Biochemist: The target is lysozyme from Arcobacter.

Target sequence: MNYEELEKSIKKSENISLKPYLCPKGHITIGWGRNLRLNGISKSEADLMLKNDILNIKLELEDKLPIFKKLDDIRQNVLLEMAFNMGVPKLLGFKNTIAFLKKNDFESASKEMLNSKWHREFIEYDMKDNKRGNSGLLRSEYLSKVMREGKY

Starting minibinder: SEEDRFHAGWKLVSDSLERIEDAKTPAERRKAVREFRAAAEEFRRRFGGSKLANESQRALLDTQLKRYE

Modelled complex:
């Protein structure tokens, strides 16, 4: 079997799609003709997707949120996780939280994080038997604690 | 269903609080506060003793109603 020749042959016959689409037979399809329902994605593909998603969010925060680069690694990770969950535009709307971060007032920043629709969604859905992480807190409460303390 | 009405009620509370948070003028803020109080009091009346509401939701309502008296 020759991998390079086969790859060229498949790419010649298949059109790449970077977004899901329905093929003529009704299969949800992506990439070089992968049937998503039947094949899904592998763990290594999922890990690569996550790595790329985190990098893209980091670059966007470095560009659009000047305080981000001035924070310690742990608090940077809190903001990255929030942006991963809600999107960068919504995180940038946390104006009071951001103002407290600029003053290094992490106590007030952590409290202000919870004065949000983001936190109220975690409150609502946890009532539906969703499990929280290792701390026994809602994910939003855990991230607030890490922001306040600067440690895991 | 009652569960659907519960989630709609909580959404109304949460959305009204967001309008307070996002208000740009005193008039917008006063209107959003009135809307929040109405939504919160209705939610408490209808679901305050319900098994659907959790303690975190009750605590949030109590804190926010006091904050925006």
């Amino acid at each position: 079997m020759n991998y390079e020749e086969l790859e060229k042959s498949i790419k010649k016959s298949e059109n790449i799609s970077l977004k899901p689409y329905l093929c003529p037979k009704g299969h949800i399809t992506i990439g070089w003709g992968r049937n998503l329902r039947l094949n899904g994605i592998s763990k290594s593909e999922a890990d690569l997707m996550l790595k790329n998603d985190i990098l893209n969010i980091k670059l966007e925060l470095e560009d659009k949120l000047p305080i981000f680069k001035k924070l310690d690694d742990i608090r940077q990770n809190v903001l990255l996780e929030m942006a991963f969950n809600m999107g960068v535009p919504k995180l940038l709307g946390f104006k009071n939280t951001i103002a407290f971060l600029k003053k290094n007032d992490f106590e007030s920043a952590s409290k202000e994080m919870l004065n949000s629709k983001w936190h109220r969604e975690f409150i609502e859905y946890d009532m539906k038997d969703n499990k929280r992480g290792n701390s026994g807190l809602l994910r939003s409460e855990y991230l607030s604690k890490v922001m306040r303390e600067g440690k895991y | 269903s009652e569960e659907d009405r519960f989630h709609a009620g909580w959404k109304l509370v949460s959305d009204s609080l967001e309008r307070i948070e996002d208000a740009k003028t005193p008039a917008e803020r006063r209107k959003a506060v009135r809307e929040f109080r109405a939504a919160a009091e209705e939610f408490r009346r209808r679901f305050g003793g319900s098994k659907l509401a959790n303690e975190s939701q009750r605590a949030l309502l109590d804190t926010q109603l006091k904050r925006y008296e």

All structures and binding changes here are computed predictions, unconfirmed by measurement.

What does L52E do in the binder's loop?

Structural biologist: Predicted binding is essentially unchanged. Neither version has a reliable placement on the target, so there are no contacts to compare. The starting design remains the template for further mutations.

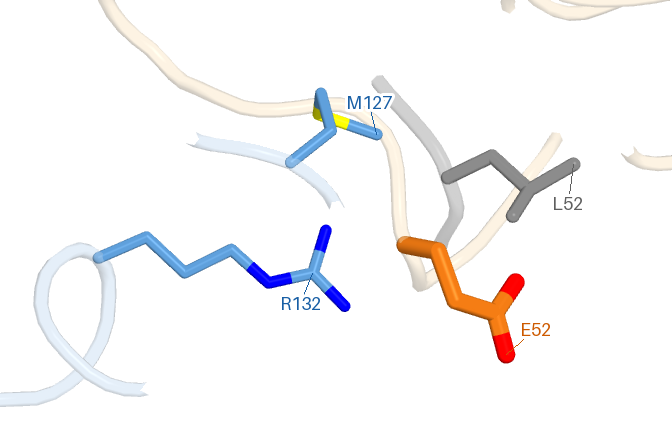
L52E near target Met127 and Arg132, with the old side chain gray, the new one orange and target residues blue. Only one of the repeated predictions is pictured each time, with dashes for its possible hydrogen bonds; only those that persist from model to model count as bonds in the text.

Biochemist: And S56F, in helix 3?

Structural biologist: This candidate scores below the template. A bulky ring replaces a small hydroxyl side chain, but with both placements uncertain, the cause is unclear.

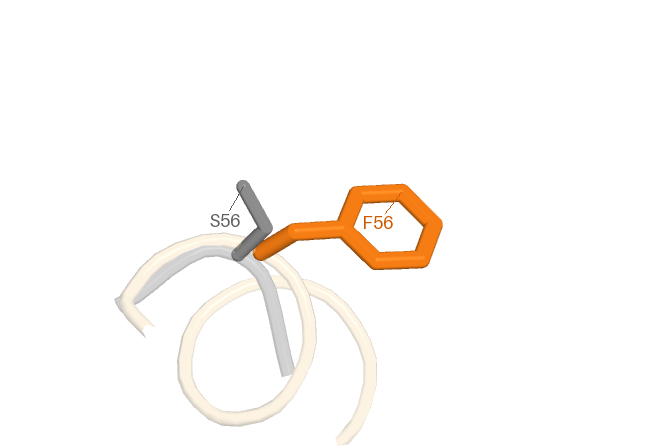
The S56F mutation on the binder.

Biochemist: What about L60Y, one turn along?

Structural biologist: Predicted binding is greatly improved, and this becomes the template. The binder now adopts a well-defined position, with its Tyr60 lying against target His119, Arg120 and Ile123 and hydrogen bonding to Arg120 and the Leu114 backbone. Tyrosine probably suits this partly polar patch by combining a broad packing surface with a hydroxyl.

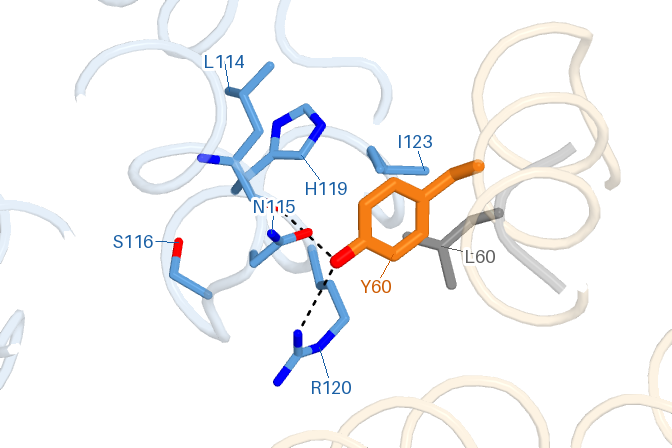
L60Y beside target Leu114, His119, Arg120 and Ile123.

Biochemist: How does E21R fare, in helix 1?

Structural biologist: It is expected to reduce affinity sharply. Binder Glu21 forms a salt bridge with target Arg120, and reversing its charge leaves no dependable binding mode. Repulsion between the arginines is a likely reason.

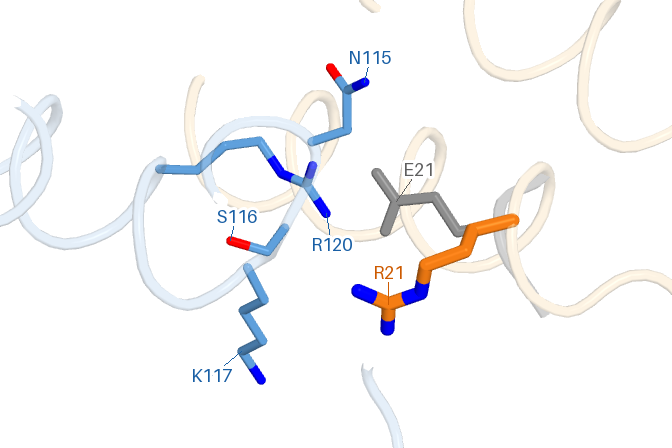
E21R near target Lys117 and Arg120.

Biochemist: And W10E, on the same helix?

Structural biologist: Predicted binding is far weaker. Binder Trp10 rests on target Ile123 and Glu124 and hydrogen bonds to the Arg120 backbone. With glutamate, the placement becomes uncertain, plausibly because the large ring is gone and a negative charge faces Glu124.

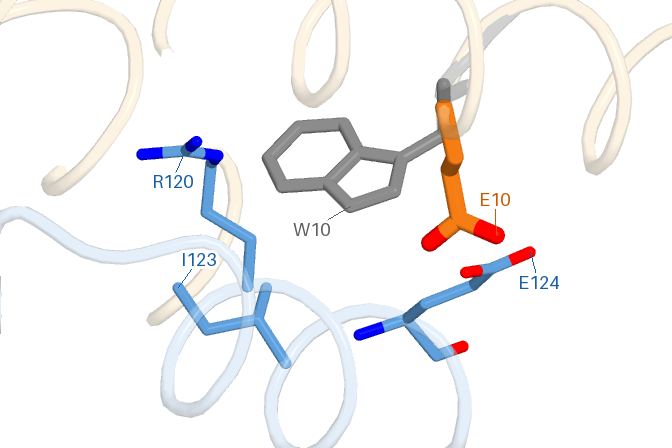
W10E with target Arg120, Ile123 and Glu124.

Biochemist: What happens with H7R?

Structural biologist: Predicted binding is reduced. In helix 1, binder His7 contacts target Glu124 and Tyr125, hydrogen bonding to the former. Arginine instead lies against target Met127 and Lys128, and binder Trp10 loses its bond to the target backbone. The new packing apparently fails to repay those losses.

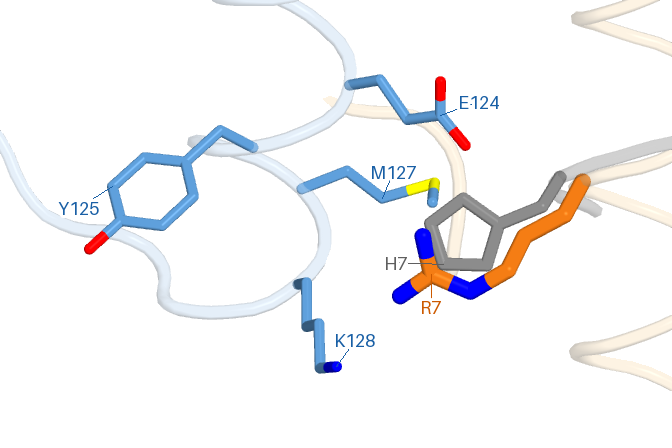
H7R among target Glu124, Tyr125, Met127 and Lys128.

Biochemist: Back in the loop, what about N54V?

Structural biologist: It scores about level with the template, which stays. Binder Asn54 hydrogen bonds to the backbone of target Ile123, whereas valine leans on Asp126 and Met127. Elsewhere, binder Phe6 and Trp10 reach Met127 and binder Glu18 pairs with target Lys117, while binder His7 loses its contacts. Gains and losses seem to cancel.

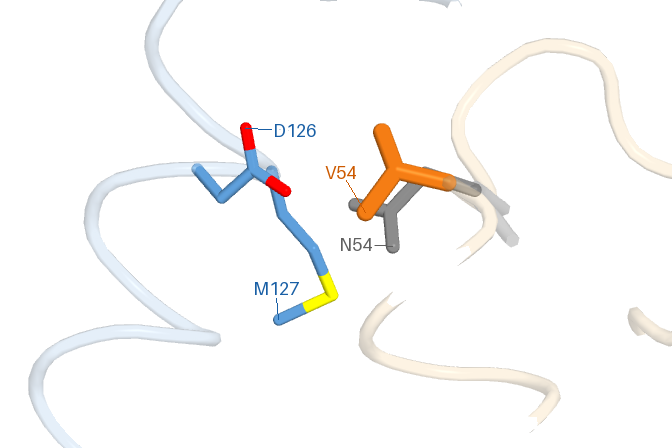
N54V beside target Asp126 and Met127.

Biochemist: What does Y60E do?

Structural biologist: Predicted binding is much weaker. The packing and hydrogen bonds of binder Tyr60 give way to an uncertain placement. Glutamate could in principle pair with target Arg120, but charge seems a poor substitute for the ring.

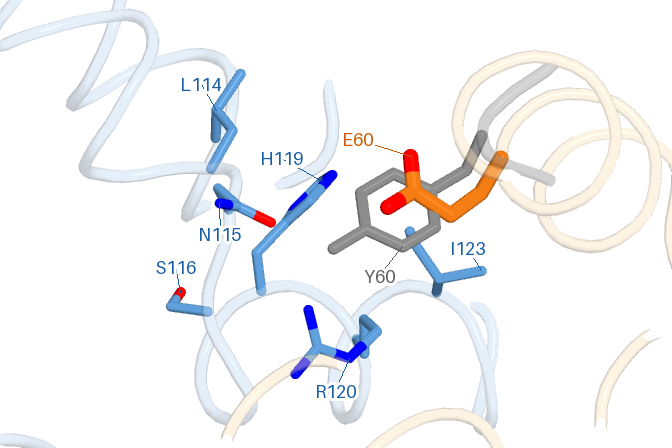
Y60E with target His119, Arg120 and Ile123.

Biochemist: And Y60D?

Structural biologist: This also scores far below the template, without a reliable binding mode. Aspartate is shorter still and presumably cannot cover target His119 and Ile123 as tyrosine does.

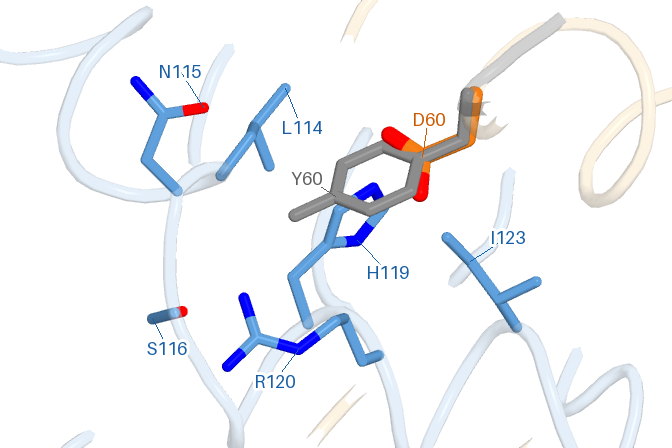
Y60D with target His119, Arg120 and Ile123.

Biochemist: How about L17Y, in helix 1?

Structural biologist: Predicted binding is greatly reduced. Binder Leu17 sits against target Arg120, while the tyrosine candidate cannot be placed with confidence. The larger, rigid side chain may crowd this spot.

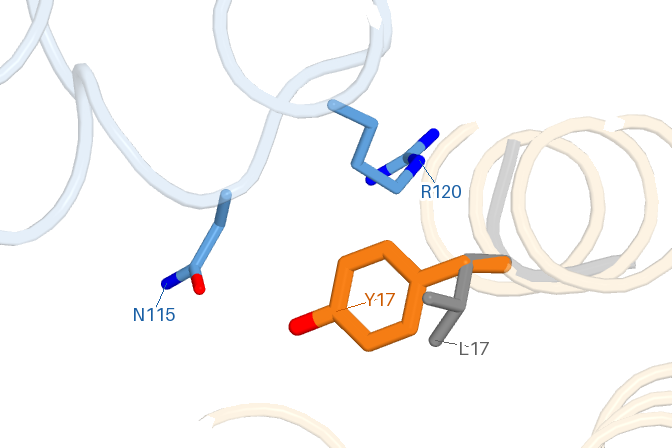
L17Y near target Asn115 and Arg120.

Biochemist: And next door, E18D?

Structural biologist: That is expected to enhance affinity, and it joins L60Y in the template. Binder Glu18 only grazes target Lys117 and Arg120, but aspartate forms salt bridges with both and nestles against Lys117. The shorter chain may position the same charge better. The binder also shifts: its Phe6 and Trp10 meet target Met127, Trp10 hydrogen bonds to target Glu124, and its His7 leaves Glu124 and Tyr125.

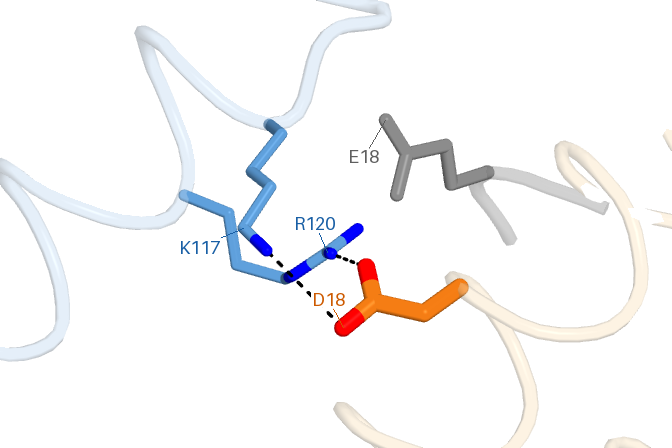
E18D with target Lys117 and Arg120.

Biochemist: What about K31A, in helix 2?

Structural biologist: Predicted binding is effectively unchanged, so the template keeps lysine. Neither side chain touches the target consistently, which probably explains the indifference.

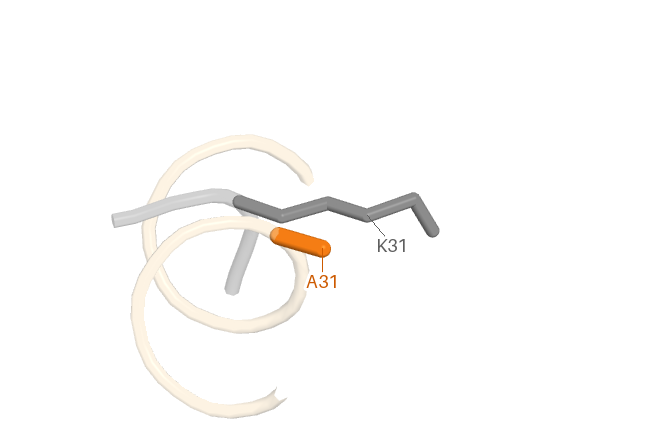
The K31A mutation on the binder.

Biochemist: How does S56E do?

Structural biologist: It scores far below the template. Binder Ser56 hydrogen bonds to target Arg132 and Glu141, and glutamate leaves the complex poorly defined. Glu141 may repel it, though the earlier phenylalanine result suggests that size could matter too.

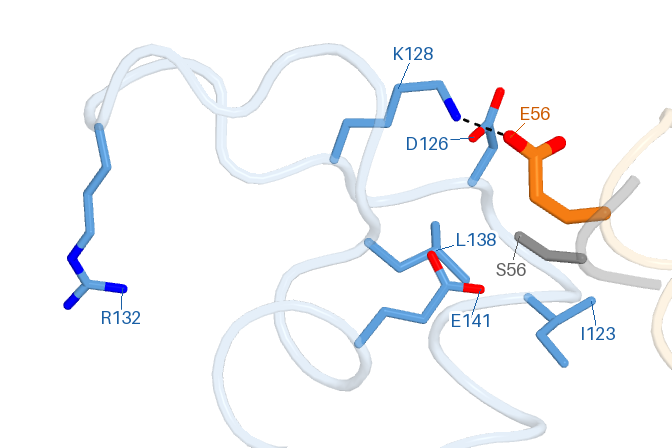
S56E near target Asp126, Arg132, Leu138 and Glu141.

Biochemist: And D18Q?

Structural biologist: Predicted binding is much reduced. The salt bridges from binder Asp18 give way to a hydrogen bond with target Arg120. The binder shifts, restoring its earlier His7 contacts at the expense of those its Phe6 and Trp10 gain with aspartate. Considering glutamate as well, both negative charge and short reach seem useful here.

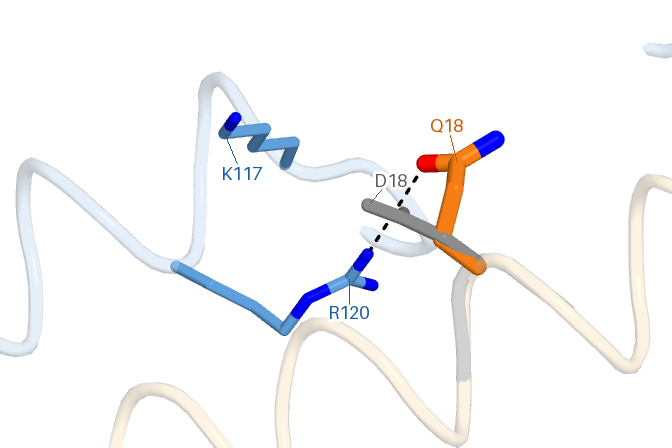
D18Q with target Lys117 and Arg120.

Biochemist: What does Y60L do in this template?

Structural biologist: It is expected to reduce affinity greatly. Leucine still touches target Arg120 and Ile123, but lacks tyrosine's contact with His119 and hydrogen bond to Arg120. Binder Trp10 also loses its hold on target Glu124. New contacts from binder Trp10 and Ser56 to Ile123 appear insufficient to compensate.

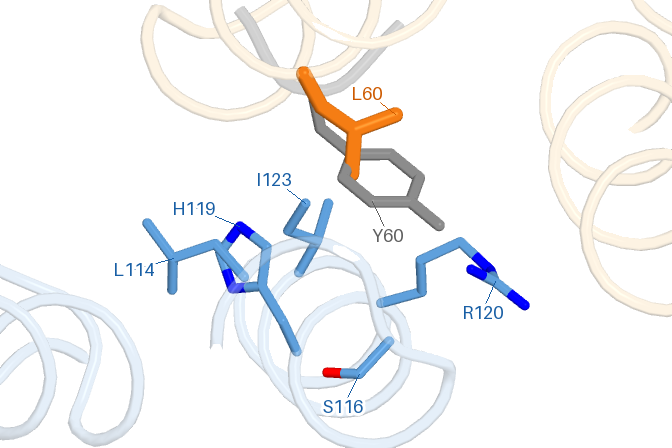
Y60L beside target His119, Arg120 and Ile123.

Biochemist: And F6A, early in helix 1?

Structural biologist: The candidate scores about the same, and the template is retained. Alanine gives up the contact between binder Phe6 and target Met127, while binder Trp10 gains one with target Ile123. This ring looks dispensable.

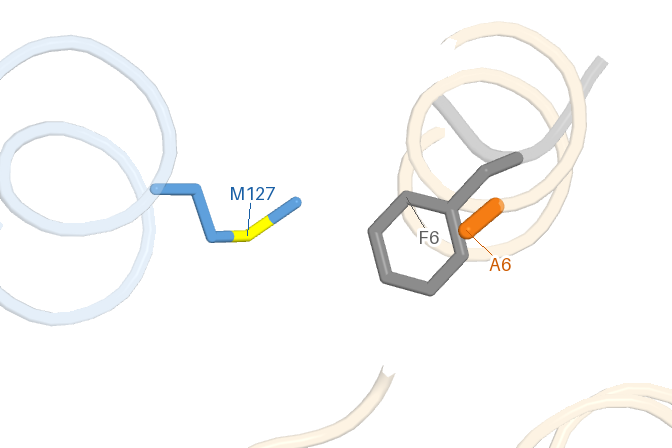
F6A near target Met127.

Biochemist: What about Q57L, in helix 3?

Structural biologist: Predicted binding is stronger, and the mutation enters the template. Both side chains rest against target Ile123 and Met127, so the contacts alone don't explain the gain. Leucine plausibly matches these nonpolar partners better than a polar amide does.

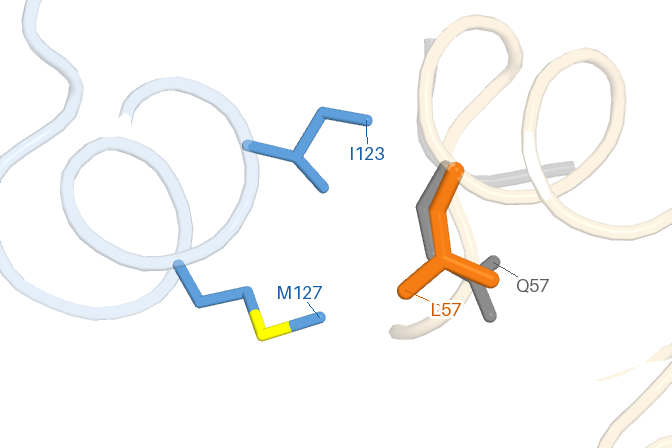
Q57L with target Ile123 and Met127.

Biochemist: With binder Leu57 present, how does Y60L fare?

Structural biologist: Predicted binding is weaker, though less dramatically than before, so tyrosine stays. Leucine again forfeits the contact with target His119 and the hydrogen bond to Arg120. Binder Ser56 picks up target Ile123 and Leu138, and binder Arg67 trades its hydrogen bond with target Asn115 for a salt bridge with Glu112. These adjustments, or Leu57 itself, may cushion the loss.

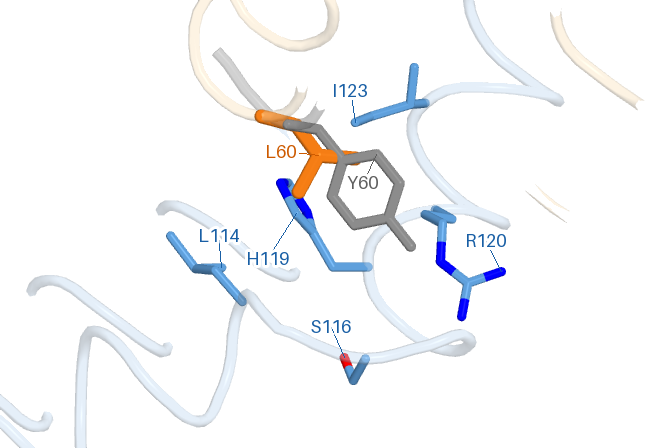
Y60L among target Leu114, His119, Arg120 and Ile123.

Biochemist: Which candidate is best overall?

Structural biologist: E18D/Q57L/L60Y, which scores far above the start and has a confidently modelled interface.

Its sequence: SEEDRFHAGWKLVSDSLDRIEDAKTPAERRKAVREFRAAAEEFRRRFGGSKLANESLRAYLDTQLKRYE

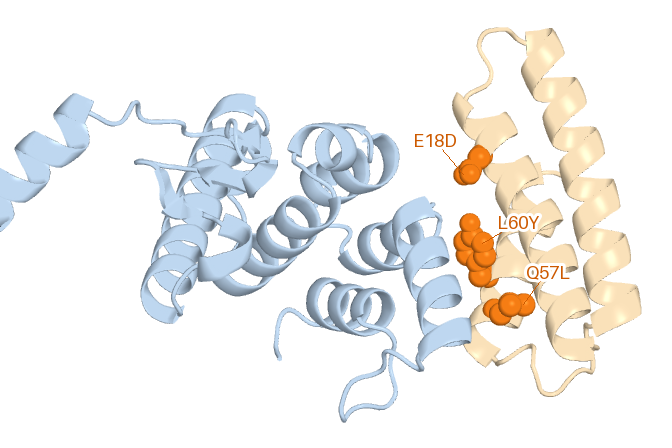
The whole complex, with the target pale blue, the binder pale orange and the E18D/Q57L/L60Y side chains as orange spheres.

Biochemist: So what does this target want from a binder?

Structural biologist: The predictions favor binder helices 1 and 3 gathered around target Arg120, Ile123, Glu124 and Met127. On helix 3, they prefer tyrosine at 60 for packing and hydrogen bonding, nonpolar leucine at 57, and a small serine at 56 to bond with target Arg132 and Glu141. On helix 1, they prefer histidine at 7, tryptophan's broad ring at 10, leucine at 17, and a short acid at 18 facing target Lys117 and Arg120. Binder Ser14, Gln64 and Arg67 add modelled hydrogen bonds, though no mutation tests them.

The predictions disfavor acids at binder positions 10, 56 and 60, leucine at 60, bulky rings at 17 and 56, arginine at 7 and 21, and neutral glutamine at 18. Positions 6, 31 and 54 appear to tolerate the substitutions tried.